Researcher: The target is the phage gp6-like head-tail connector protein from Chromobacteriaceae.

Target sequence: MAAEVIRRSPAAVLTLDEVREQCRIDADLTDDDALLQMIERAAVASAEARIGGPLLLAECRETLDAWPGLPWLYLDIAGGREVVAIEALQQGQRQPLPLDAFHIERGERRLCIKPLQGWPAVDPVPGAIAIVYRAGFAEAGPDVPEDVRQWLRFRVATLYAYREEVSAGSVVALPDSLVDSLIAHYRPTESPL

Starting minibinder sequence: STFRERIEELGRDGAELIRRAGPSENEDLAWIFILQRFEEILREYPGDDPHAGDDLFFEVFSQ

This is the structural model for those sequences.
């Protein structure tokens, strides 16, 4: 099972003015604007990794090798809103499946797909099933839930403050162990979770 | 290397670094490392648009 965001909103969740305010940067100082934009996007990426889904509406594609043994399927990306298309490989040909063959409902955090008359047959091939869907918690930054927006403000301030301390030489550089994990030590993520 | 090539490389390396750091204080340090490299590239290429650099970084990072 592999899920990915294939189209993202280009909009910011926090405006540059909101970021400047949070970092106590004068409104007329624009020298760091690209850095602040990057910091905002870093904060958003951090939130999305923790939530497991995009904050702003995005298009997602999820592939499966086979239907589950249970008569329901949860889509992996959090905040799912609607399924756009389902395709399956059937007798050597990729076929669109009619959406009305399924009952689709929003679970607490994820979309759930249920077959109305059992799962359709699919060829036993990796990636035989592809599902395109929309996910996200808001259409625009101001509509993102306030608790998430407050978390983002804290995150932006934290990254900006640490960056200032490192640049001034007040904080030691990144530990060698972190750099080594990128270069020398590729740590496998041994689940279950 | 061109500005574009430098930013794309940072985006790929940054995504791997963040993935390995996970949600922890190591993630904060990883982002600070990435931000420092981004600023170094901006200084090396003062004729290029830093906002385009940000956009390109996240286009690659999100892959």
């Amino acid at each position: 099972m592999a899920a990915e965001v294939i189209r993202r909103s280009p909009a910011a969740v926090l405006t540059l003015d909101e970021v400047r305010e949070q970092c106590r940067i004068d409104a007329d100082l624009t020298d760091d604007d690209a850095l602040l934009q990057m910091i905002e996007r870093a904060a958003v990426a951090s939130a999305e990794a923790r939530i497991g889904g995009p904050l702003l509406l995005a298009e997602c594609r999820e592939t499966l090798d086979a239907w589950p043994g249970l008569p329901w399927l949860y889509l992996d990306i959090a905040g799912g809103r609607e399924v756009v298309a389902i395709e399956a490989l059937q007798q050597g040909q990729r076929q669109p499946l009619p959406l009305d063959a399924f009952h689709i409902e929003r679970g607490e955090r994820r979309l759930c797909i249920k077959p109305l008359q059992g799962w359709p047959a699919v060829d036993p091939v990796p990636g035989a099933i592809a599902i395109v869907y929309r996910a996200g918690f808001a259409e625009a930054g101001p509509d993102v839930p306030e608790d998430v927006r407050q978390w983002l403000r804290f995150r932006v301030a934290t990254l900006y403050a640490y960056r200032e301390e490192v640049s001034a030489g007040s904080v030691v550089a990144l530990p060698d162990s972190l750099v080594d994990s990128l270069i020398a030590h590729y740590r496998p993520t041994e689940s279950p979770l | 290397s061109t500005f574009r090539e430098r930013i794309e490389e940072l985006g790929r390396d940054g995504a791997e670094l963040i993935r390995r750091a996970g949600p922890s204080e190591n993630e904060d340090l990883a982002w600070i490392f990435i931000l420092q490299r981004f600023e170094e590239i901006l200084r090396e290429y003062p004729g290029d648009d830093p906002h385009a650099g940000d956009d390109l970084f996240f286009e690659v990072f999100s892959q």

Modeller: All the structures and binding outcomes we discuss are computed, not measured.

Researcher: The binder's Glu16, in helix 1, has no steady contact with the target. Is p.Glu16Leu likely to strengthen binding?

Modeller: No, it is predicted to weaken it, so the starting design remains the running best. No reliable pose emerges, and the contacts don't explain the loss.

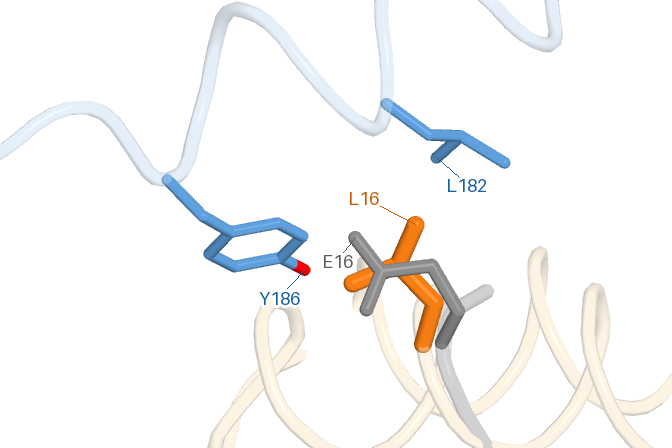
The p.Glu16Leu change near target Leu182 and Tyr186, with the old side chain gray, the new one orange and target residues blue. The close-ups each come from a single predicted structure, whose polar contacts are dashed; the text follows the consensus of the predictions, so the two can differ.

Researcher: Binder Leu29, in helix 2, rests against target Leu174. Does the p.Leu29Met variant still hold on as well?

Modeller: No, its predicted hold is far weaker, and its placement is uncertain. Methionine is also hydrophobic, so leucine's branched, less flexible shape may be what suits this spot.

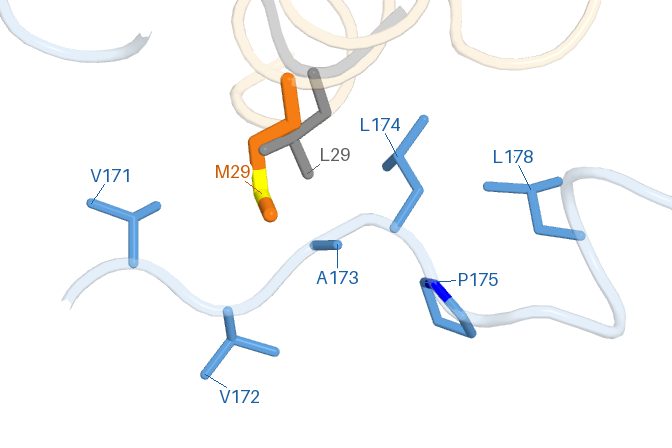
The p.Leu29Met change with target Leu174, Pro175 and Leu178.

Researcher: Binder Phe33, also in helix 2, only grazes target Leu174. My colleague thinks p.Phe33Val binds more poorly than the running best. Is that true?

Modeller: The prediction agrees, by a wide margin, and offers no dependable pose. So light a contact hardly explains that; perhaps the ring also supports the binder's own fold.

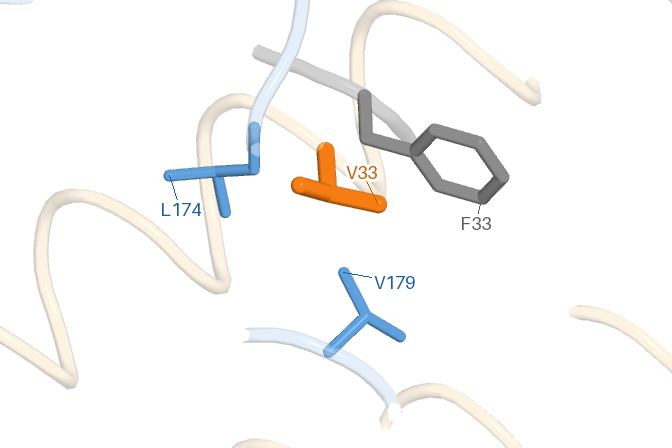
The p.Phe33Val change with target Leu174 and Val179.

Researcher: Glu39 in binder helix 2 touches target Leu35 and forms a salt bridge with target Arg163. Is p.Glu39Lys likely to strengthen binding?

Modeller: No, predicted binding is much weaker. The pose is unresolved, but reversing the charge plausibly turns attraction to that arginine into repulsion.

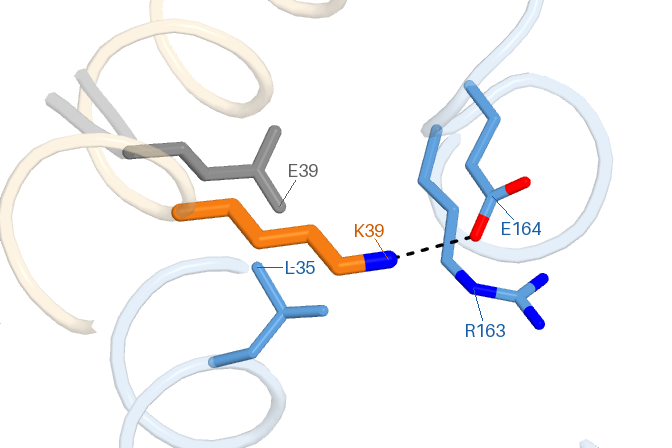
The p.Glu39Lys change with target Leu35, Arg163 and Glu164.

Researcher: Binder Leu35, in helix 2, contacts target Met38 and Ile39, while binder Asp55, in helix 3, pairs with target Arg41. Does p.Leu35Phe + p.Asp55Met hold on as well as before?

Modeller: Yes, and far better in the prediction, making it the running best. The binder shifts: its Phe35 meets target Met38, Tyr162, Arg163 and Val166, and its Met55 meets target Ala34. Binder Asp28 gains a hydrogen bond to target Tyr162, while binder Glu39 loses its salt bridge. More buried nonpolar surface may explain the gain, though neither change can be credited alone.

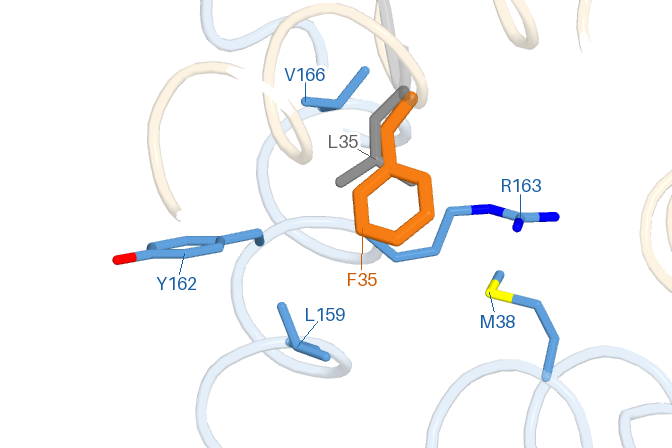
The p.Leu35Phe change with target Met38, Tyr162, Arg163 and Val166, the old binder overlaid on the new pose.

Researcher: In helix 2, binder Trp31 now lies against target Met38, Ala42 and Leu159, and binder Glu39 against target Val166. My colleague expects poorer binding from p.Trp31Asn + p.Glu39Tyr. Do you?

Modeller: Yes, computed binding is far poorer, with no trustworthy pose. Small, polar asparagine probably cannot cover tryptophan's hydrophobic patch, but the tyrosine may contribute too.

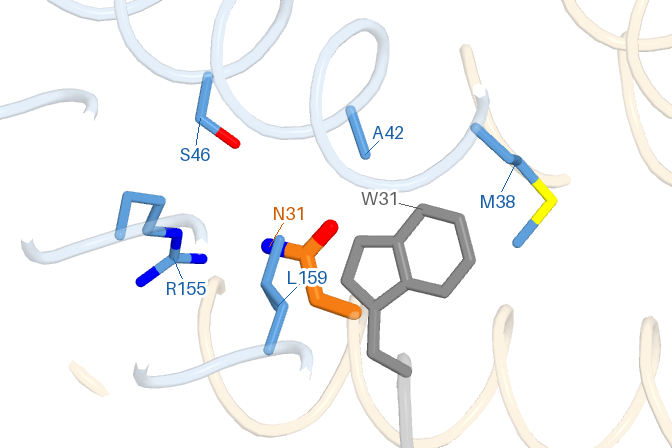
The p.Trp31Asn change with target Met38, Ala42 and Leu159.

Researcher: Binder Asp28, in helix 2, salt-bridges to target Arg155 and hydrogen-bonds to target Tyr162. Binder Phe58, in helix 3, covers target Gln37, Met38 and Arg41. Is p.Asp28Ala + p.Phe58Ser likely to strengthen binding?

Modeller: No, it is predicted to weaken it greatly, and the binder cannot be placed reliably. Losing the polar anchor, the aromatic cover or both could be responsible.

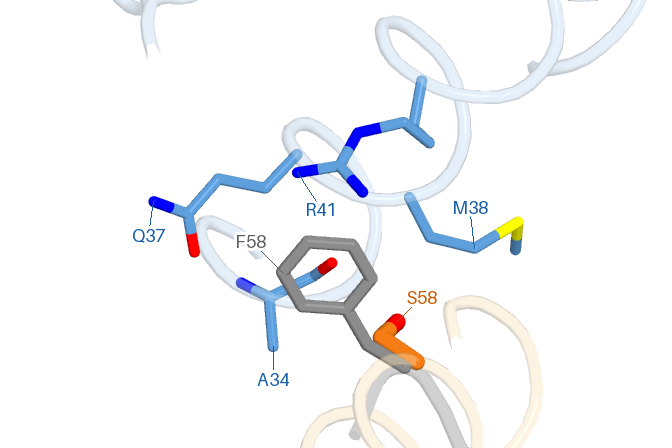
The p.Phe58Ser change with target Gln37, Met38 and Arg41, the variant overlaid on the earlier pose.

Researcher: Binder Asp54, in helix 3, touches target Leu35 and pairs with target Arg163, but sits near the like charge of target Asp32. Does p.Asp54Val hold on as well?

Modeller: Yes, and its modelled hold is better, so it becomes the running best. The pose shifts again, setting Val54 against target Gln37 and Met38. Binder Ile32 gains target Arg163 and Val166, and binder Phe35 gains target Leu35, although the binder loses Pro23's packing and Asp28's hydrogen bond. Valine probably helps by removing repulsion and offering a nonpolar surface.

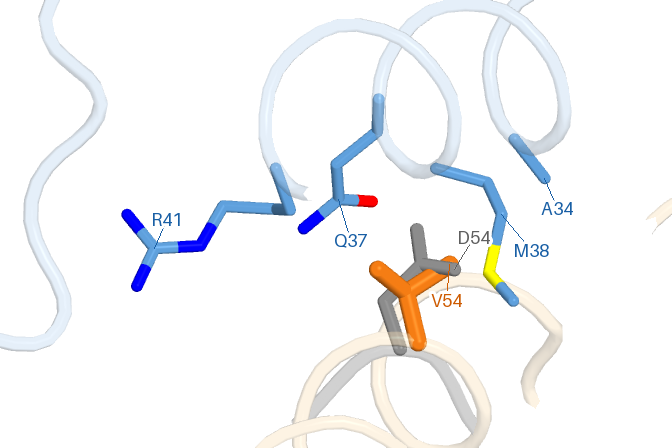
The p.Asp54Val change with target Gln37 and Met38, the old binder overlaid on the new pose.

Researcher: Binder Met55 now leans on Pro10 in a target loop. Is my colleague right that p.Met55Ser binds more poorly?

Modeller: No, predicted binding is comparable, and the running best keeps methionine. Serine merely brushes target Gln37, suggesting that the proline contact adds little.

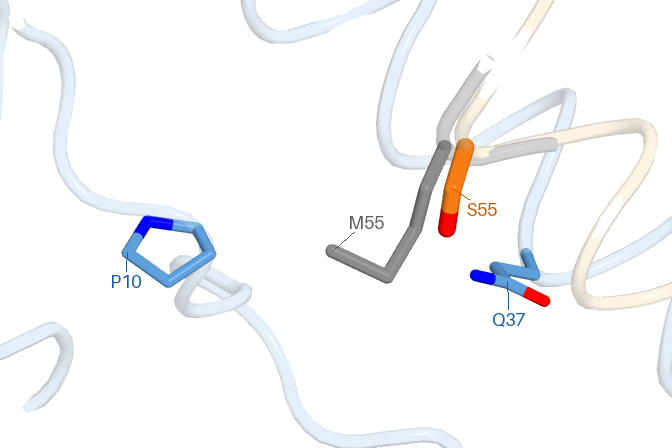
The p.Met55Ser change with target Pro10 and Gln37.

Researcher: Binder Glu27, in helix 2, hydrogen-bonds to target Ser46 and forms salt bridges with target Arg50 and Arg155. Binder Trp31 contacts target Ala42 and Leu159. Is p.Glu27Gln + p.Trp31Tyr likely to strengthen binding?

Modeller: No, the prediction is much weaker binding. Gln27 only skims target Arg155, Tyr31 retains just target Ala42, and binder Phe33, Pro50 and His51 lose contacts too. Neutral glutamine cannot form the salt bridges and the smaller ring covers less, so both changes may contribute.

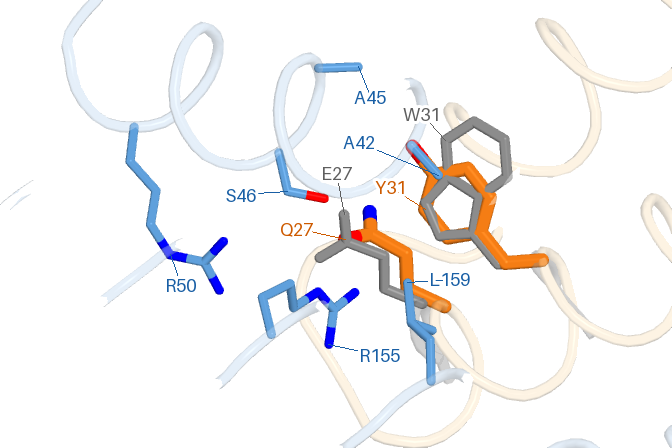
The p.Glu27Gln + p.Trp31Tyr changes with target Ala42, Ser46, Arg50, Arg155 and Leu159.

Researcher: Binder His51, in helix 3, touches target Asp33 and Ala34 and hydrogen-bonds to target Gln37. Does p.His51Ser still hold on as well?

Modeller: Yes, about as well in the prediction, so histidine stays. Serine keeps the hydrogen bond while packing is lost here and elsewhere, which suggests the ring is dispensable.

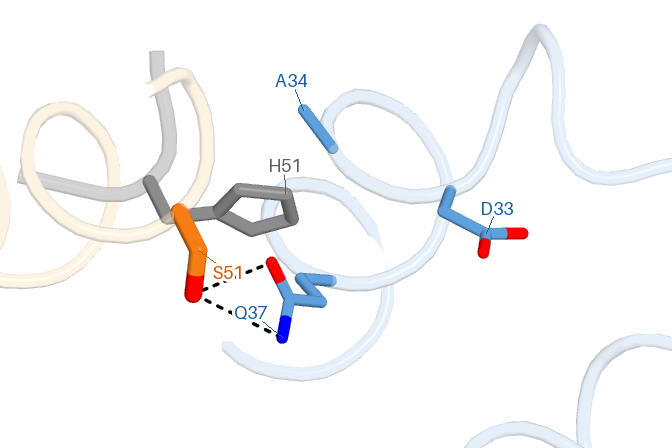
The p.His51Ser change with target Asp33, Ala34 and Gln37.

Researcher: Binder Arg20, in helix 1, grazes target Ser181, and binder Phe35 nestles among target Leu35, Met38, Ile39, Ala42 and Leu159. My colleague suspects p.Arg20His + p.Phe35Trp binds more poorly. What is your opinion?

Modeller: It is indeed predicted to bind far more poorly. His20 just reaches target Leu178. Trp35 gains target Tyr160 and Arg163 but loses Ala42 and Leu159, and binder Trp31 also loses that leucine. Tryptophan may be too bulky for the pocket, though its effect isn't isolated.

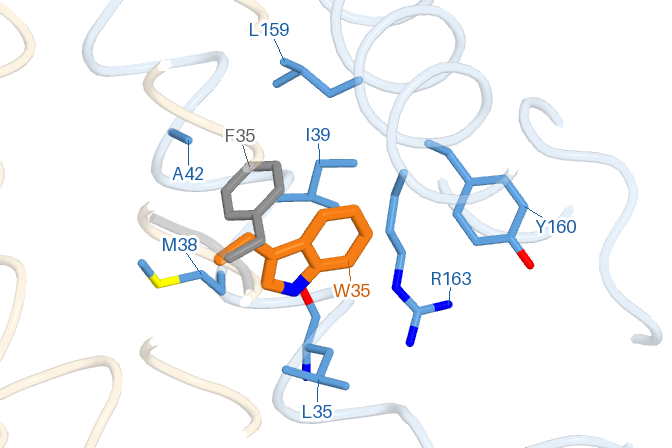
The p.Phe35Trp change with target Leu35, Met38, Ile39, Tyr160 and Arg163.

Researcher: In binder helix 3, Pro50 touches target Ala34, and Val54 touches target Gln37 and Met38. Is p.Pro50Trp + p.Val54Met likely to strengthen binding?

Modeller: No, it is expected to weaken it. Trp50 adds a hydrogen bond to the backbone of target Ala34, and Met54 extends to target Arg41, but binder Leu29, Phe35 and Glu39 lose packing. The added bulk may disturb how helix 2 sits.

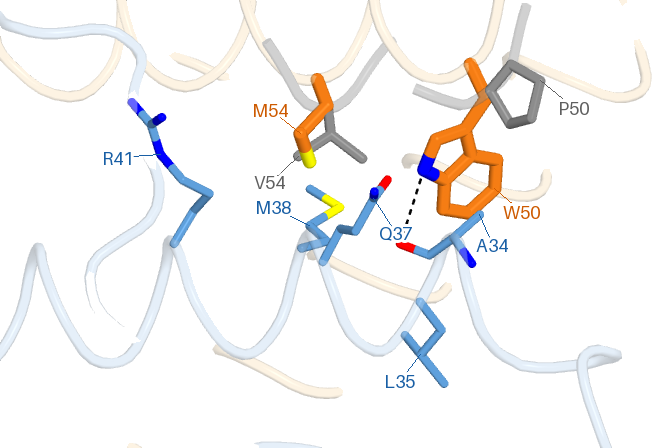
The p.Pro50Trp + p.Val54Met changes with target Ala34, Gln37, Met38 and Arg41.

Researcher: Binder Phe35 occupies that pocket around target Met38, Ile39 and Leu159. Does p.Phe35Glu hold on as well?

Modeller: No, its computed hold is far weaker. Glutamate keeps only target Leu35, probably because a carboxylate is costly to bury among nonpolar side chains and cannot fill the ring's space.

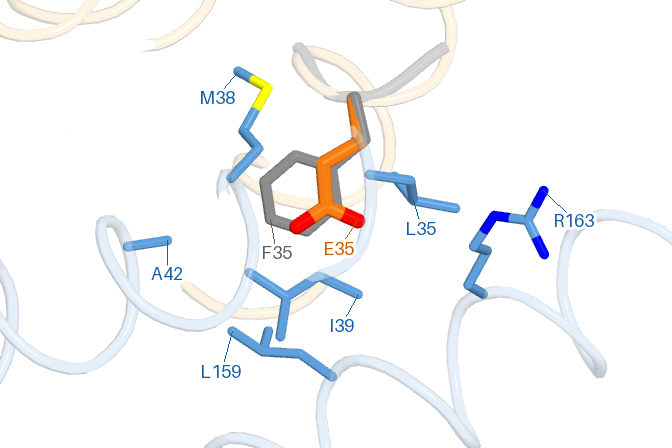
The p.Phe35Glu change with target Leu35, Met38, Ile39, Ala42 and Leu159.

Researcher: Binder Ser62, in helix 3, touches and hydrogen-bonds to Arg8 in a target loop. Does p.Ser62Tyr bind more poorly, as my colleague thinks?

Modeller: No, it is predicted to bind more strongly and becomes the running best. Tyrosine lies against target Arg8 and hydrogen-bonds to target Glu48, although binder Trp31 loses target Leu159. The ring plausibly offers more surface and reach than serine.

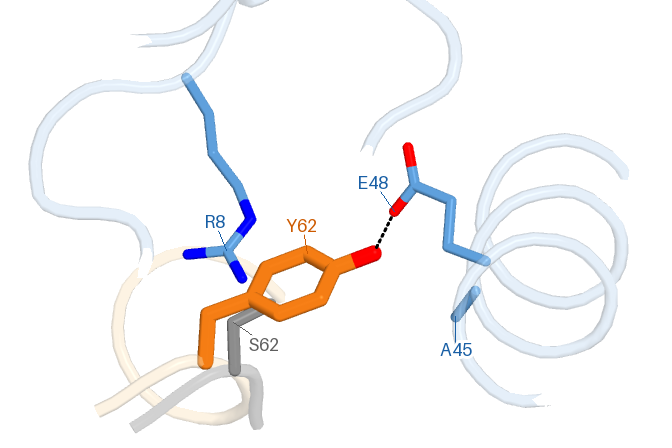
The p.Ser62Tyr change with target Arg8, Ala45 and Glu48.

Researcher: Binder Gln36, in helix 2, rests on target Val166. Is p.Gln36Ile likely to strengthen binding?

Modeller: No, it is predicted to be neutral, so glutamine stays. Isoleucine touches the same valine, and either side chain seems adequate there. Elsewhere, binder Leu29 gains target Tyr162 and binder Tyr62 loses its hydrogen bond.

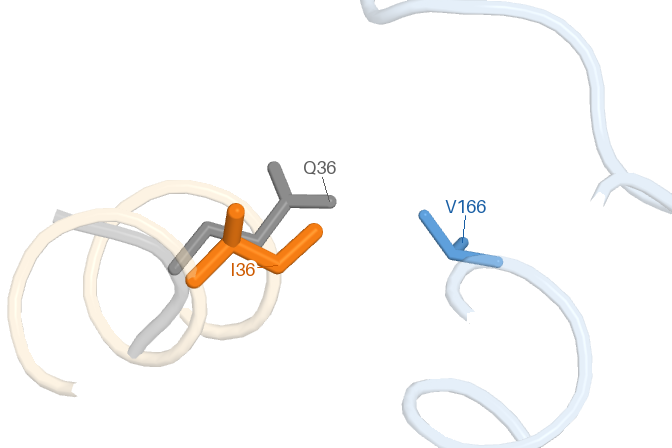
The p.Gln36Ile change with target Val166.

Researcher: Binder Phe35 still contacts target Leu35, Met38, Ile39, Ala42 and Leu159. Does p.Phe35Tyr hold on as well?

Modeller: No, it is modelled to hold on less well. Tyrosine hydrogen-bonds to the backbone of target Leu159 and Arg163 but leaves Met38 and Ala42, while binder Ile32 and Tyr62 lose contacts. Satisfying the hydroxyl may pull the ring away from its better packing.

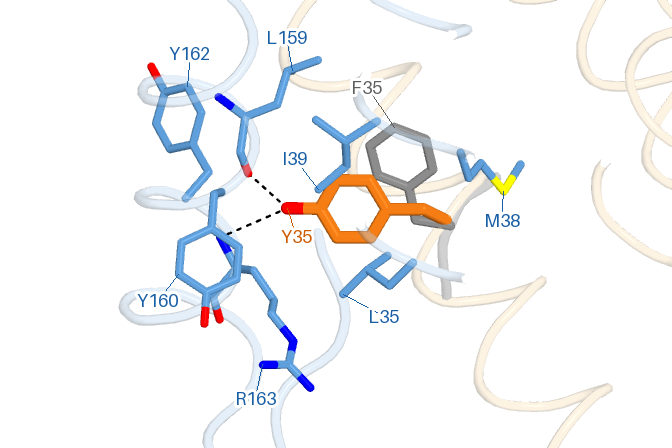
The p.Phe35Tyr change with target Leu35, Ile39, Leu159 and Arg163.

Researcher: Binder Asp13, in helix 1, has no steady target contact, and binder Pro23, in a loop, brushes target Arg50. My colleague expects p.Asp13Ile + p.Pro23Gly to bind more poorly. Is that so?

Modeller: No, predicted binding is comparable, and the running best stands. Ile13 meets target Leu182 and Tyr186, Gly23 makes no lasting contact, and binder Tyr62 loses its hydrogen bond. The changes may offset each other, or both may matter little.

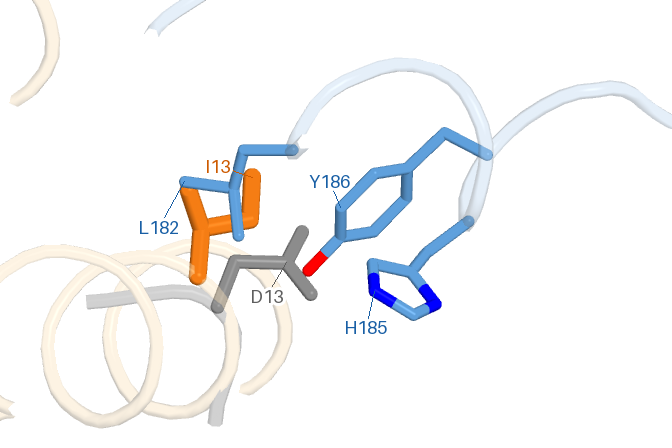
The p.Asp13Ile change with target Leu182, His185 and Tyr186.

Researcher: Which design ranks best overall?

Modeller: The one carrying p.Leu35Phe + p.Asp54Val + p.Asp55Met + p.Ser62Tyr. It is predicted to bind far better than the start, with a confidently modelled interface.

Its sequence: STFRERIEELGRDGAELIRRAGPSENEDLAWIFIFQRFEEILREYPGDDPHAGVMLFFEVFYQ

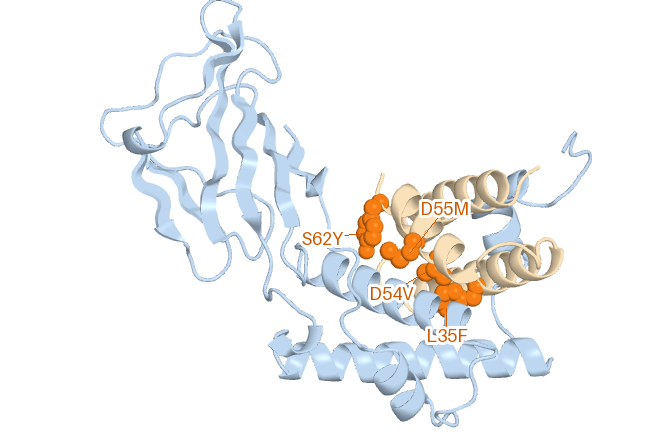
The final complex, with the target pale blue, the binder pale orange and side chains that differ from the start as orange spheres.

Researcher: What does this target want from a binder?

Modeller: The predictions favor a hydrophobic face on binder helix 2, with Phe35 in the pocket around target Met38, Ile39 and Leu159, supported by the binder's Leu29, Trp31, Ile32 and Phe33. Acidic side chains flank it: binder Glu27 and Asp28 face target Arg155, with Glu27 also reaching target Arg50, and binder Glu39 faces target Arg163. On binder helix 3, they favor compact, nonpolar Val54, aromatic Phe58 over target Met38, and Tyr62 against target Arg8. The evidence for binder positions 27, 28, 31 and 58 comes only from paired changes, while positions 36, 51 and 55 tolerate the alternatives tried.

They disfavor a charge or hydroxyl at binder position 35, and possibly a larger ring. Also best avoided in the binder are Leu16, Met29, Val33, Lys39 and added bulk at 50 and 54 together. Extra hydrogen bonds don't appear to compensate for lost packing along helix 2.